# Fitting a nanobody to 3-aminobutyryl-CoA ammonia lyase

This site on the Micrococcales enzyme 3-aminobutyryl-CoA ammonia lyase mixes small hydrophobic side chains with acids and bases, spread over strands and loops. A binder has to cover the greasy parts without burying a charge that has no partner. Ours is a 118-residue nanobody, numbered sequentially along the chain rather than by an antibody scheme. All structures and outcomes here are computed, not measured.

Target sequence, possibly a single domain: MERVLLVRVPASAAHYGGGLVDGAFVLRLFGDALTFVSCRDDGDEGLLASYVDVQFSEPVSPGDFLAIACGEESRTRLSRTYSLVATRQGRLRKGQARASAAEARMEVGPAIATATARVVVPVAAVREAESRAPRS

Starting nanobody: QVQLVESGGGLVQAGGSLRLSCAASGSISRVLIMGWYRQAPGKQRDFLAVIYSDGSAQYADSVKGRFTISRDNAKNTAYLQMNSLKVEDTAVYYCAALIFTDGVSRYWGQGTQVTVSS

Structure prediction before any mutation:
Amino acid sequence: MERVLLVRVPASAAHYGGGLVDGAFVLRLFGDALTFVSCRDDGDEGLLASYVDVQFSEPVSPGDFLAIACGEESRTRLSRTYSLVATRQGRLRKGQARASAAEARMEVGPAIATATARVVVPVAAVREAESRAPRS
Amino acid sequence: QVQLVESGGGLVQAGGSLRLSCAASGSISRVLIMGWYRQAPGKQRDFLAVIYSDGSAQYADSVKGRFTISRDNAKNTAYLQMNSLKVEDTAVYYCAALIFTDGVSRYWGQGTQVTVSS
Repeated sequence: MERVLLVRVPASAAHYGGGLVDGAFVLRLFGDALTFVSCRDDGDEGLLASYVDVQFSEPVSPGDFLAIACGEESRTRLSRTYSLVATRQGRLRKGQARASAAEARMEVGPAIATATARVVVPVAAVREAESRAPRS
Repeated sequence: QVQLVESGGGLVQAGGSLRLSCAASGSISRVLIMGWYRQAPGKQRDFLAVIYSDGSAQYADSVKGRFTISRDNAKNTAYLQMNSLKVEDTAVYYCAALIFTDGVSRYWGQGTQVTVSS
């Protein structure tokens, strides 16, 4: 499992009266991480087929920095199963309405969300990768 | 069943050091992330550190520079080296792990007491 994305949570992600970010935003980041790993390892964006399990364990606020980690747990020829973990990397100090150079508190926290995802790799992408694999 | 067992807690003088260990055992496909937390009397449980299976680590600001997390992937074990201990570090220390079996689940150890005397 490796950290594959570092993301700043935008103000536009705010929900629940503007102080919190809903789980749908974190799931979008998981999708972006899956796409990156699929492009790198399979040469294709892949198709997210399902989440097996999703847990949201800590609140997220606008201005948080999140790291998304992804690891492949199993595969078939046409599918991959991934574990996903989001962690907070830091947040900006809030309290000034016009601070253009806000003080940063790089407060690393525990895992805020986890998921298991299944991605399907199109047959054409698998055939192309197999044609490029070295023969042993 | 997956179990986490902490060890290495005890009494130490301020300025001293301790090394905590946490071993994960049972039916484990892969240990994804291991971490340490602590809880002082009357306080909420605080995050201290996590380590990913690639060996990269993250720390809470309160312990940066004093605590070091490491792991041995072959033994499914994490370590917390605690240096320059302060009376404020007195707490029960808990190991946690995110483990893949048939999905991602979080497991907690029973906790180990660390007491720092002046």

Each step makes replacements in the parent, the best design so far.

## Step 1: Y52→F, A57→I, Y59→D, R106→K

These replacements render the binder far less sticky in the prediction. In the parent, CDR2's Y52 lies against target R3 and A69 and hydrogen-bonds to target T87, a bond phenylalanine cannot make. The other three positions only graze the target. The variant has no reliable pose, so the cause stays open.

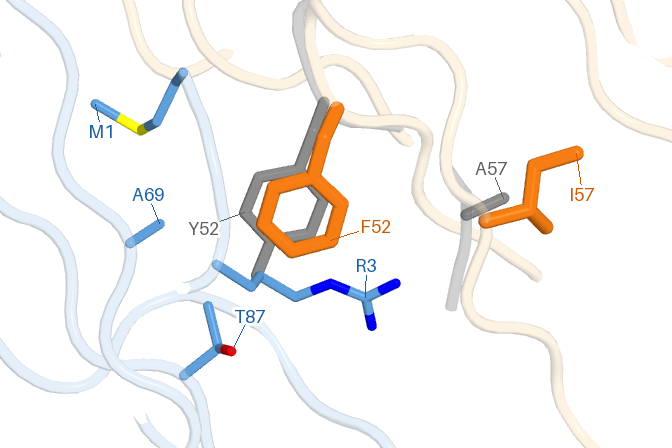
Y52→F and A57→I near target M1, R3, A69 and T87, with old side chains gray, new ones orange and target residues blue. In every panel, a dashed line is a polar contact in that particular model; a bond that most other predictions lack is treated as absent in the text.

## Step 2: L32→P, A57→P, G103→S, R106→Q

This set badly hurts predicted binding. Only L32, in CDR1, has a substantial contact to lose, against target M1. Proline removes a backbone NH and restricts the chain, so adding one to both CDR1 and CDR2 might reshape the loops, but there is no trustworthy complex to check.

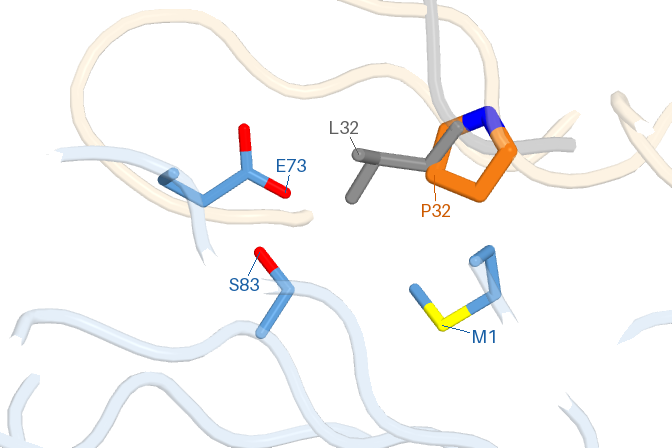
L32→P beside target M1, E73 and S83.

## Step 3: R30→S, D102→E

With this pair introduced, predicted binding improves. CDR1's R30 forms a salt bridge with target E73, and serine keeps that partner through a hydrogen bond, so a positive charge appears unnecessary here. In CDR3, D102 brushes target V52, while glutamate makes no lasting contact. Binder L98 also loses target T114, and binder V104 loses target S83. The contacts do not explain the gain, but both replacements enter the parent.

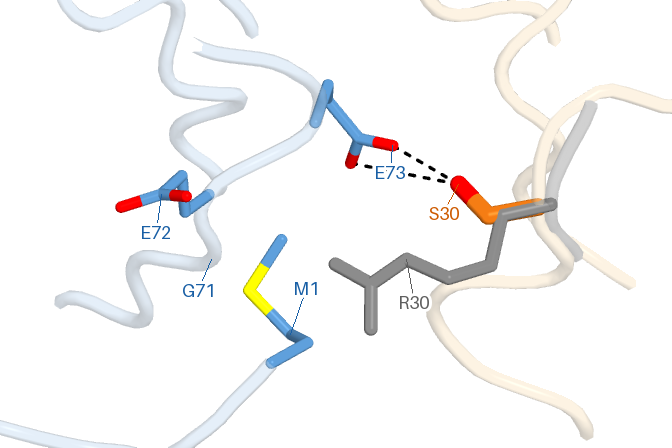
R30→S with target M1, G71, E72 and E73.

## Step 4: L32→P, S53→N

For predicted binding, this pair is very harmful. The parent's L32 rests on target M1 and S83, and its S53, in CDR2, hydrogen-bonds to the backbone of that same methionine. Both replacements thus alter how the target's N-terminus is held. Asparagine could still make such a bond, and with no dependable pose the loss is unexplained.

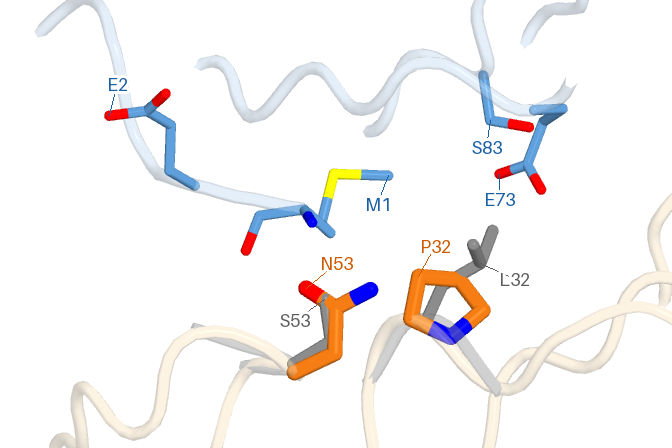
L32→P and S53→N laid onto the parent's pose, near target M1, E2, E73 and S83.

## Step 5: L32→R, I33→T, D54→E, S56→A

The computed verdict on this variant is strongly detrimental. CDR1's L32 and I33 cover target M1, with I33 also reaching target V85. In CDR2, D54 pairs backbone to backbone with target M1 and lies against target E2, while S56 hydrogen-bonds to target R3. The variant finds no convincing placement, perhaps because it brings charge and polarity to a hydrophobic patch, though it also removes the serine hydroxyl.

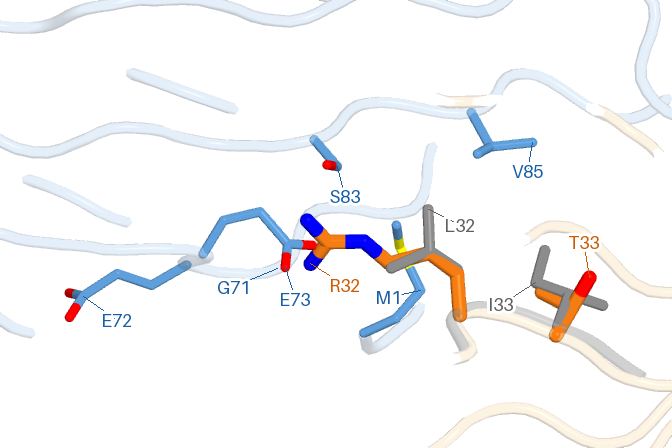
L32→R and I33→T overlaid on the parent's pose, with target M1, E73, S83 and V85.

## Step 6: A57→V, L98→Y, F100→Y, V104→E

These changes leave the modelled binder much less sticky. The parent's CDR3 lies on the target's strands, with L98 on target V85, F100 on target E73 and T116, and V104 on target T114. Binder A57 only skims target R3. Two added hydroxyls and a carboxylate could be costly to bury, although no firm pose emerges to show it.

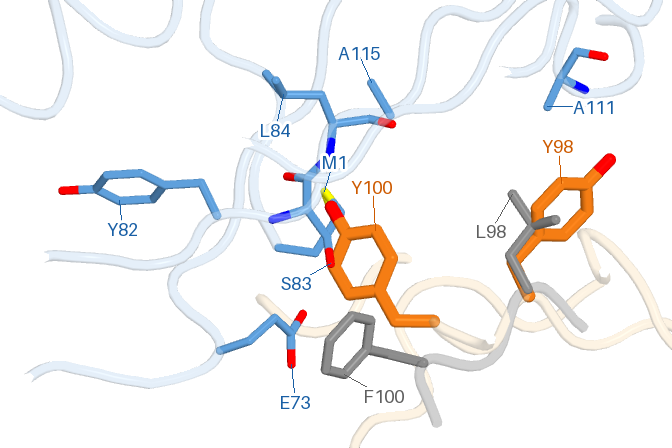
F100→Y and L98→Y placed on the parent's pose, among target M1, E73, S83 and A111.

## Step 7: L32→I, F100→Y

This pair greatly weakens predicted binding, and the variant cannot be placed reliably. Isoleucine moves the branch of the side chain that meets target M1 and S83. Tyrosine adds a hydroxyl to the ring lying on target E73 and T116. F100→Y is shared with step 6, which makes it a suspect, but it is never tried alone.

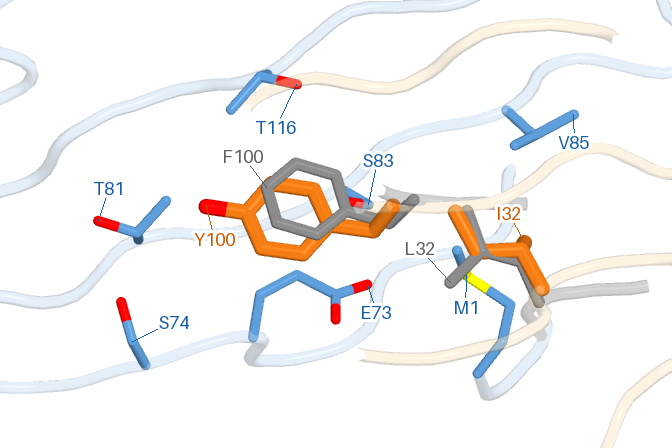
L32→I and F100→Y with target M1, E73, S83 and T116.

## Step 8: S56→I, L98→I

If these isoleucines go in, binding is expected to weaken. Binder S56 gives up its hydrogen bond to target R3, which I56 merely brushes. Binder I98 keeps target V85 and adds target A111. Elsewhere, binder F47, V50 and V104 gain packing on target E107, V108 and S83, respectively. More packing is no guarantee, then; the lost hydrogen bond may matter in this parent, or the branching at 98 may fit less well.

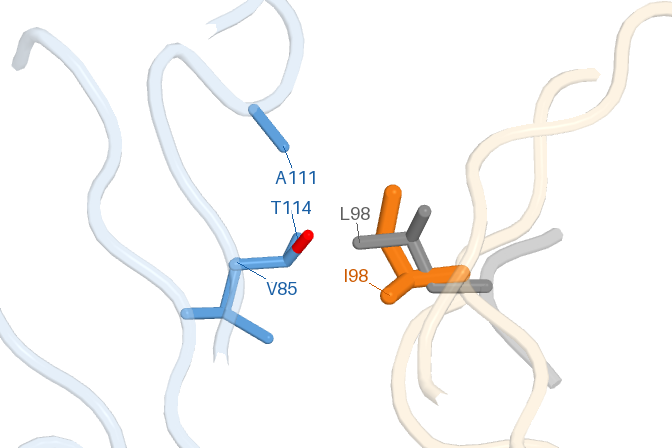
L98→I beside target V85, A111 and T114.

## Step 9: I33→L, Y52→S

For modelled binding, this combination does severe harm and yields no credible pose. The parent's I33 touches target M1 and V85, and leucine keeps its hydrophobicity in a different shape. Serine removes the whole ring that Y52 lays against target R3 and A69. That larger change is the likelier culprit, by inference only.

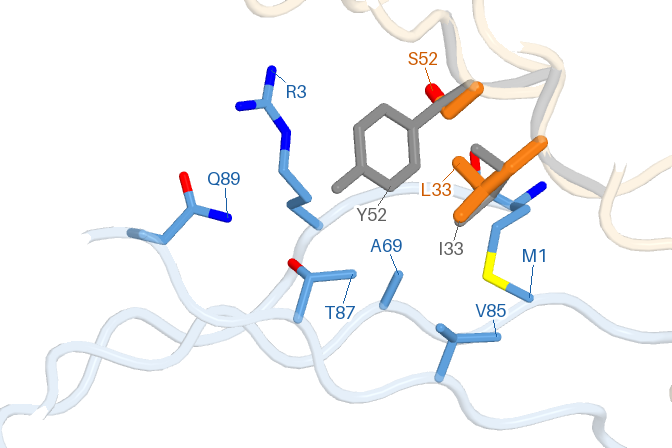
I33→L and Y52→S superposed on the parent's pose, near target M1, R3, A69 and V85.

## Step 10: Y52→F, Q58→N, G103→A, V104→A

The prediction here is sharply unfavorable, with no settled complex. CDR2's Q58 hydrogen-bonds to target R3 and Q89 and lies against target R3 and V108; asparagine, one methylene shorter, may not reach. Alanine trims the binder's V104 where it meets target T114. Binder Y52 again loses its hydroxyl, and G103 gains a methyl near target D53 and T116. Any of these could contribute.

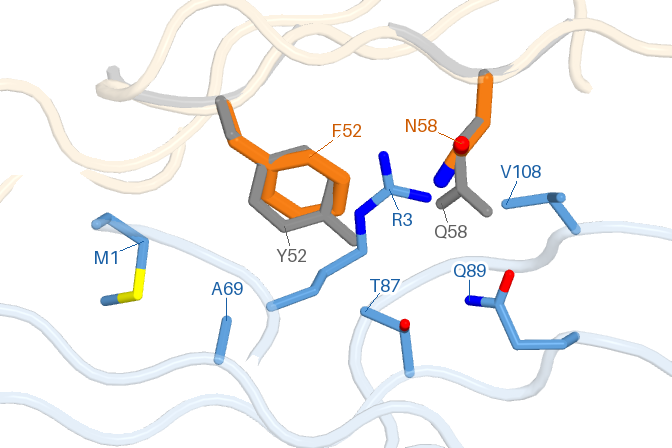
Q58→N and Y52→F set on the parent's pose, with target R3, A69, Q89 and V108.

## Step 11: I99→V, G103→S, S105→R, R106→Q

These CDR3 replacements make the binder stickier in the model. Binder S103 settles against target D53, which glycine only grazes. Binder R105 comes within light contact of the same acid, plausibly helped by its opposite charge. Binder Q106 preserves arginine's hydrogen bond to the backbone of target A111, and position 99 has no stable contact either way. Binder V50 and V104 also pick up target V108 and S83, respectively.

All four are carried forward and share the credit. G103→S and R106→Q also appear in step 2, so that loss probably reflects their company.

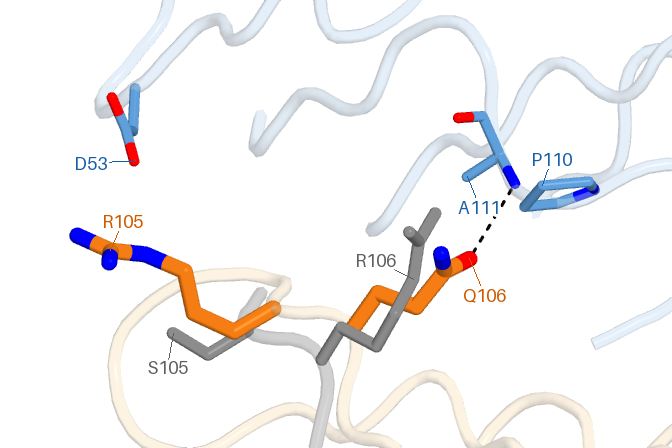
R106→Q and S105→R near target D53, P110 and A111.

## Step 12: V50→K, F100→I

This pair costs a great deal of predicted binding. CDR2's V50 sits on target V108, an awkward neighbor for a lysine charge. Isoleucine at binder position 100 stays hydrophobic but lacks the flat ring that lies on target E73. Without a believable pose, the two effects cannot be separated.

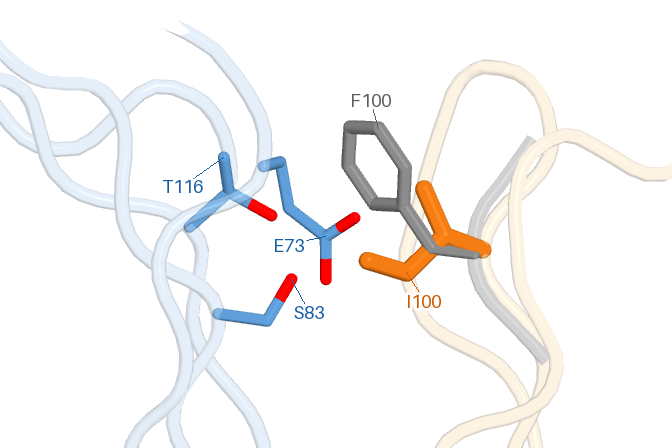
F100→I laid onto the parent's pose, beside target E73, S83 and T116.

## Step 13: Y52→I, A57→W, Q58→E, F100→Q

With these in place, predicted binding falls steeply and the pose is uncertain. The binder loses the rings that meet target R3, A69 and E73, and gains a bulky one where A57 only just reaches target R3. Glutamate at binder position 58 might pair with that arginine, but it cannot donate a hydrogen bond as glutamine can. Any benefit is hidden by the overall loss.

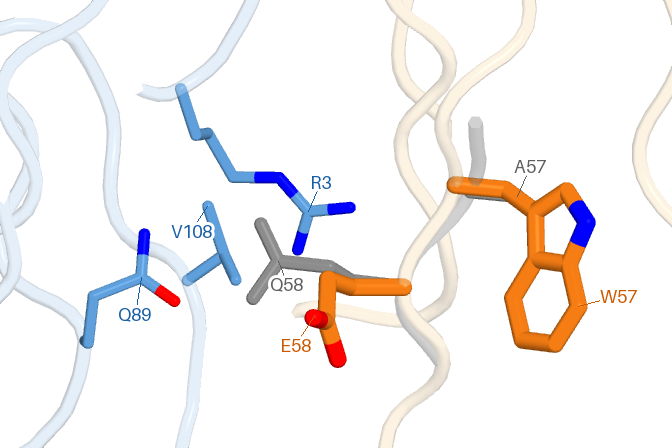
Q58→E and A57→W overlaid on the parent's pose, with target R3, Q89 and V108.

## Step 14: V50→I, A57→G, S103→I, V104→F

For computed binding, this set is highly damaging. It enlarges binder V50 against target V108 and binder V104 against target S83 and T114, and swaps serine for a hydrocarbon beside target D53. Glycine may also loosen CDR2. Crowding and a poorly solvated acid are reasonable guesses, but no clear pose supports them.

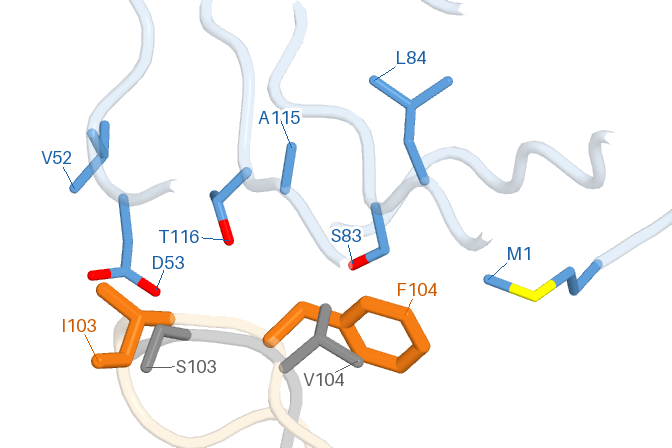
V104→F and S103→I among target V52, D53, S83, A115 and T116.

## Step 15: L32→P, I33→L, S53→N, Q106→W

The modelled verdict on this variant is beneficial, and it becomes the parent. Binder W106 trades a hydrogen bond to the backbone of target A111 for packing on target P110 and A111; an indole suits proline's nonpolar ring. Framework Y37 gains target G109 and P110.

Binder P32 keeps target M1 but not S83, N53 retains the bond to that methionine's backbone, and L33 loses steady contact. Binder Y52 shifts from target A69 to M1, while binder D54 releases target E2 and binder S56 its bond to target R3.

L32→P and S53→N are the very pair that fares so poorly in step 4, and I33→L appears in step 9, so context evidently matters. Tryptophan is an attractive explanation for the gain, but no variant isolates it.

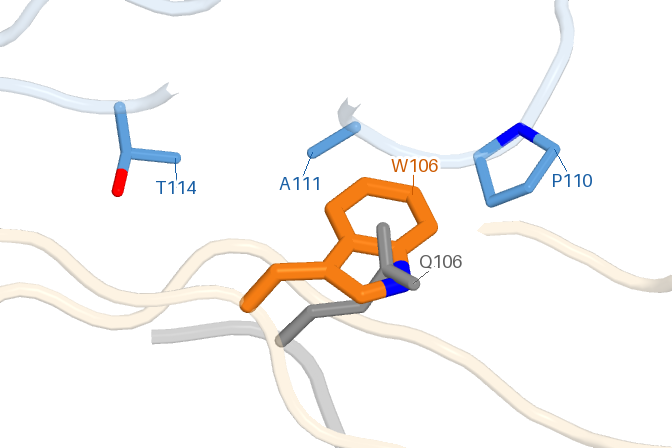
Q106→W with target P110, A111 and T114.

## The final design

The best design combines steps 3, 11 and 15. It has a confidently modelled interface and is predicted to bind far better than the start.

Final nanobody: QVQLVESGGGLVQAGGSLRLSCAASGSISSVPLMGWYRQAPGKQRDFLAVIYNDGSAQYADSVKGRFTISRDNAKNTAYLQMNSLKVEDTAVYYCAALVFTESVRWYWGQGTQVTVSS

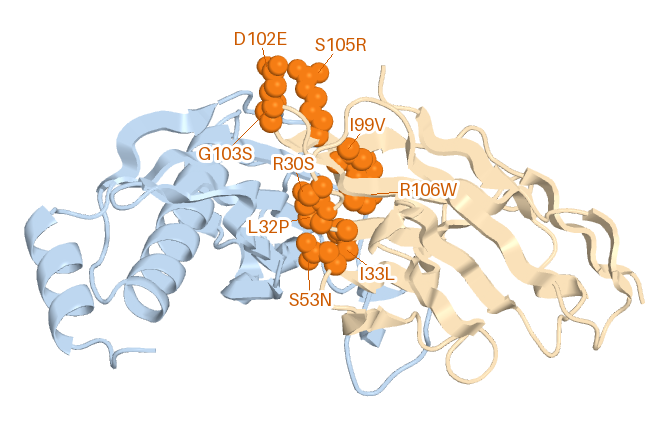
The whole final complex, target pale blue and binder pale orange, with side chains that differ from the start as orange spheres.

## What this target wants

The predictions favor nonpolar and aromatic cover for the target's E107–A111 loop, supplied by binder Y37, F47, V50, W106 and W108, along with the stem of Q58. Binder Y37 also hydrogen-bonds to that loop's backbone. Target M1 is enclosed by binder P32, Y52 and L98, with a small polar residue at binder position 53 bonding to its backbone. On the strands, binder L98 meets target V85, and binder V104 meets target S83 and A115.

The target's acids take polar or basic partners. Target D53 pairs with binder S103 and R105, target E58 with framework R45, and target E73 with binder S30, while the ring of binder F100 packs against it.

The predictions discourage adding charge at the binder's hydrophobic contacts or disturbing its V50, Y52, A57, Q58, F100 and V104. Every variant altering one of these fares much worse, although always with other replacements present. Such warnings are provisional, since a replacement from a losing combination can still belong in a better design.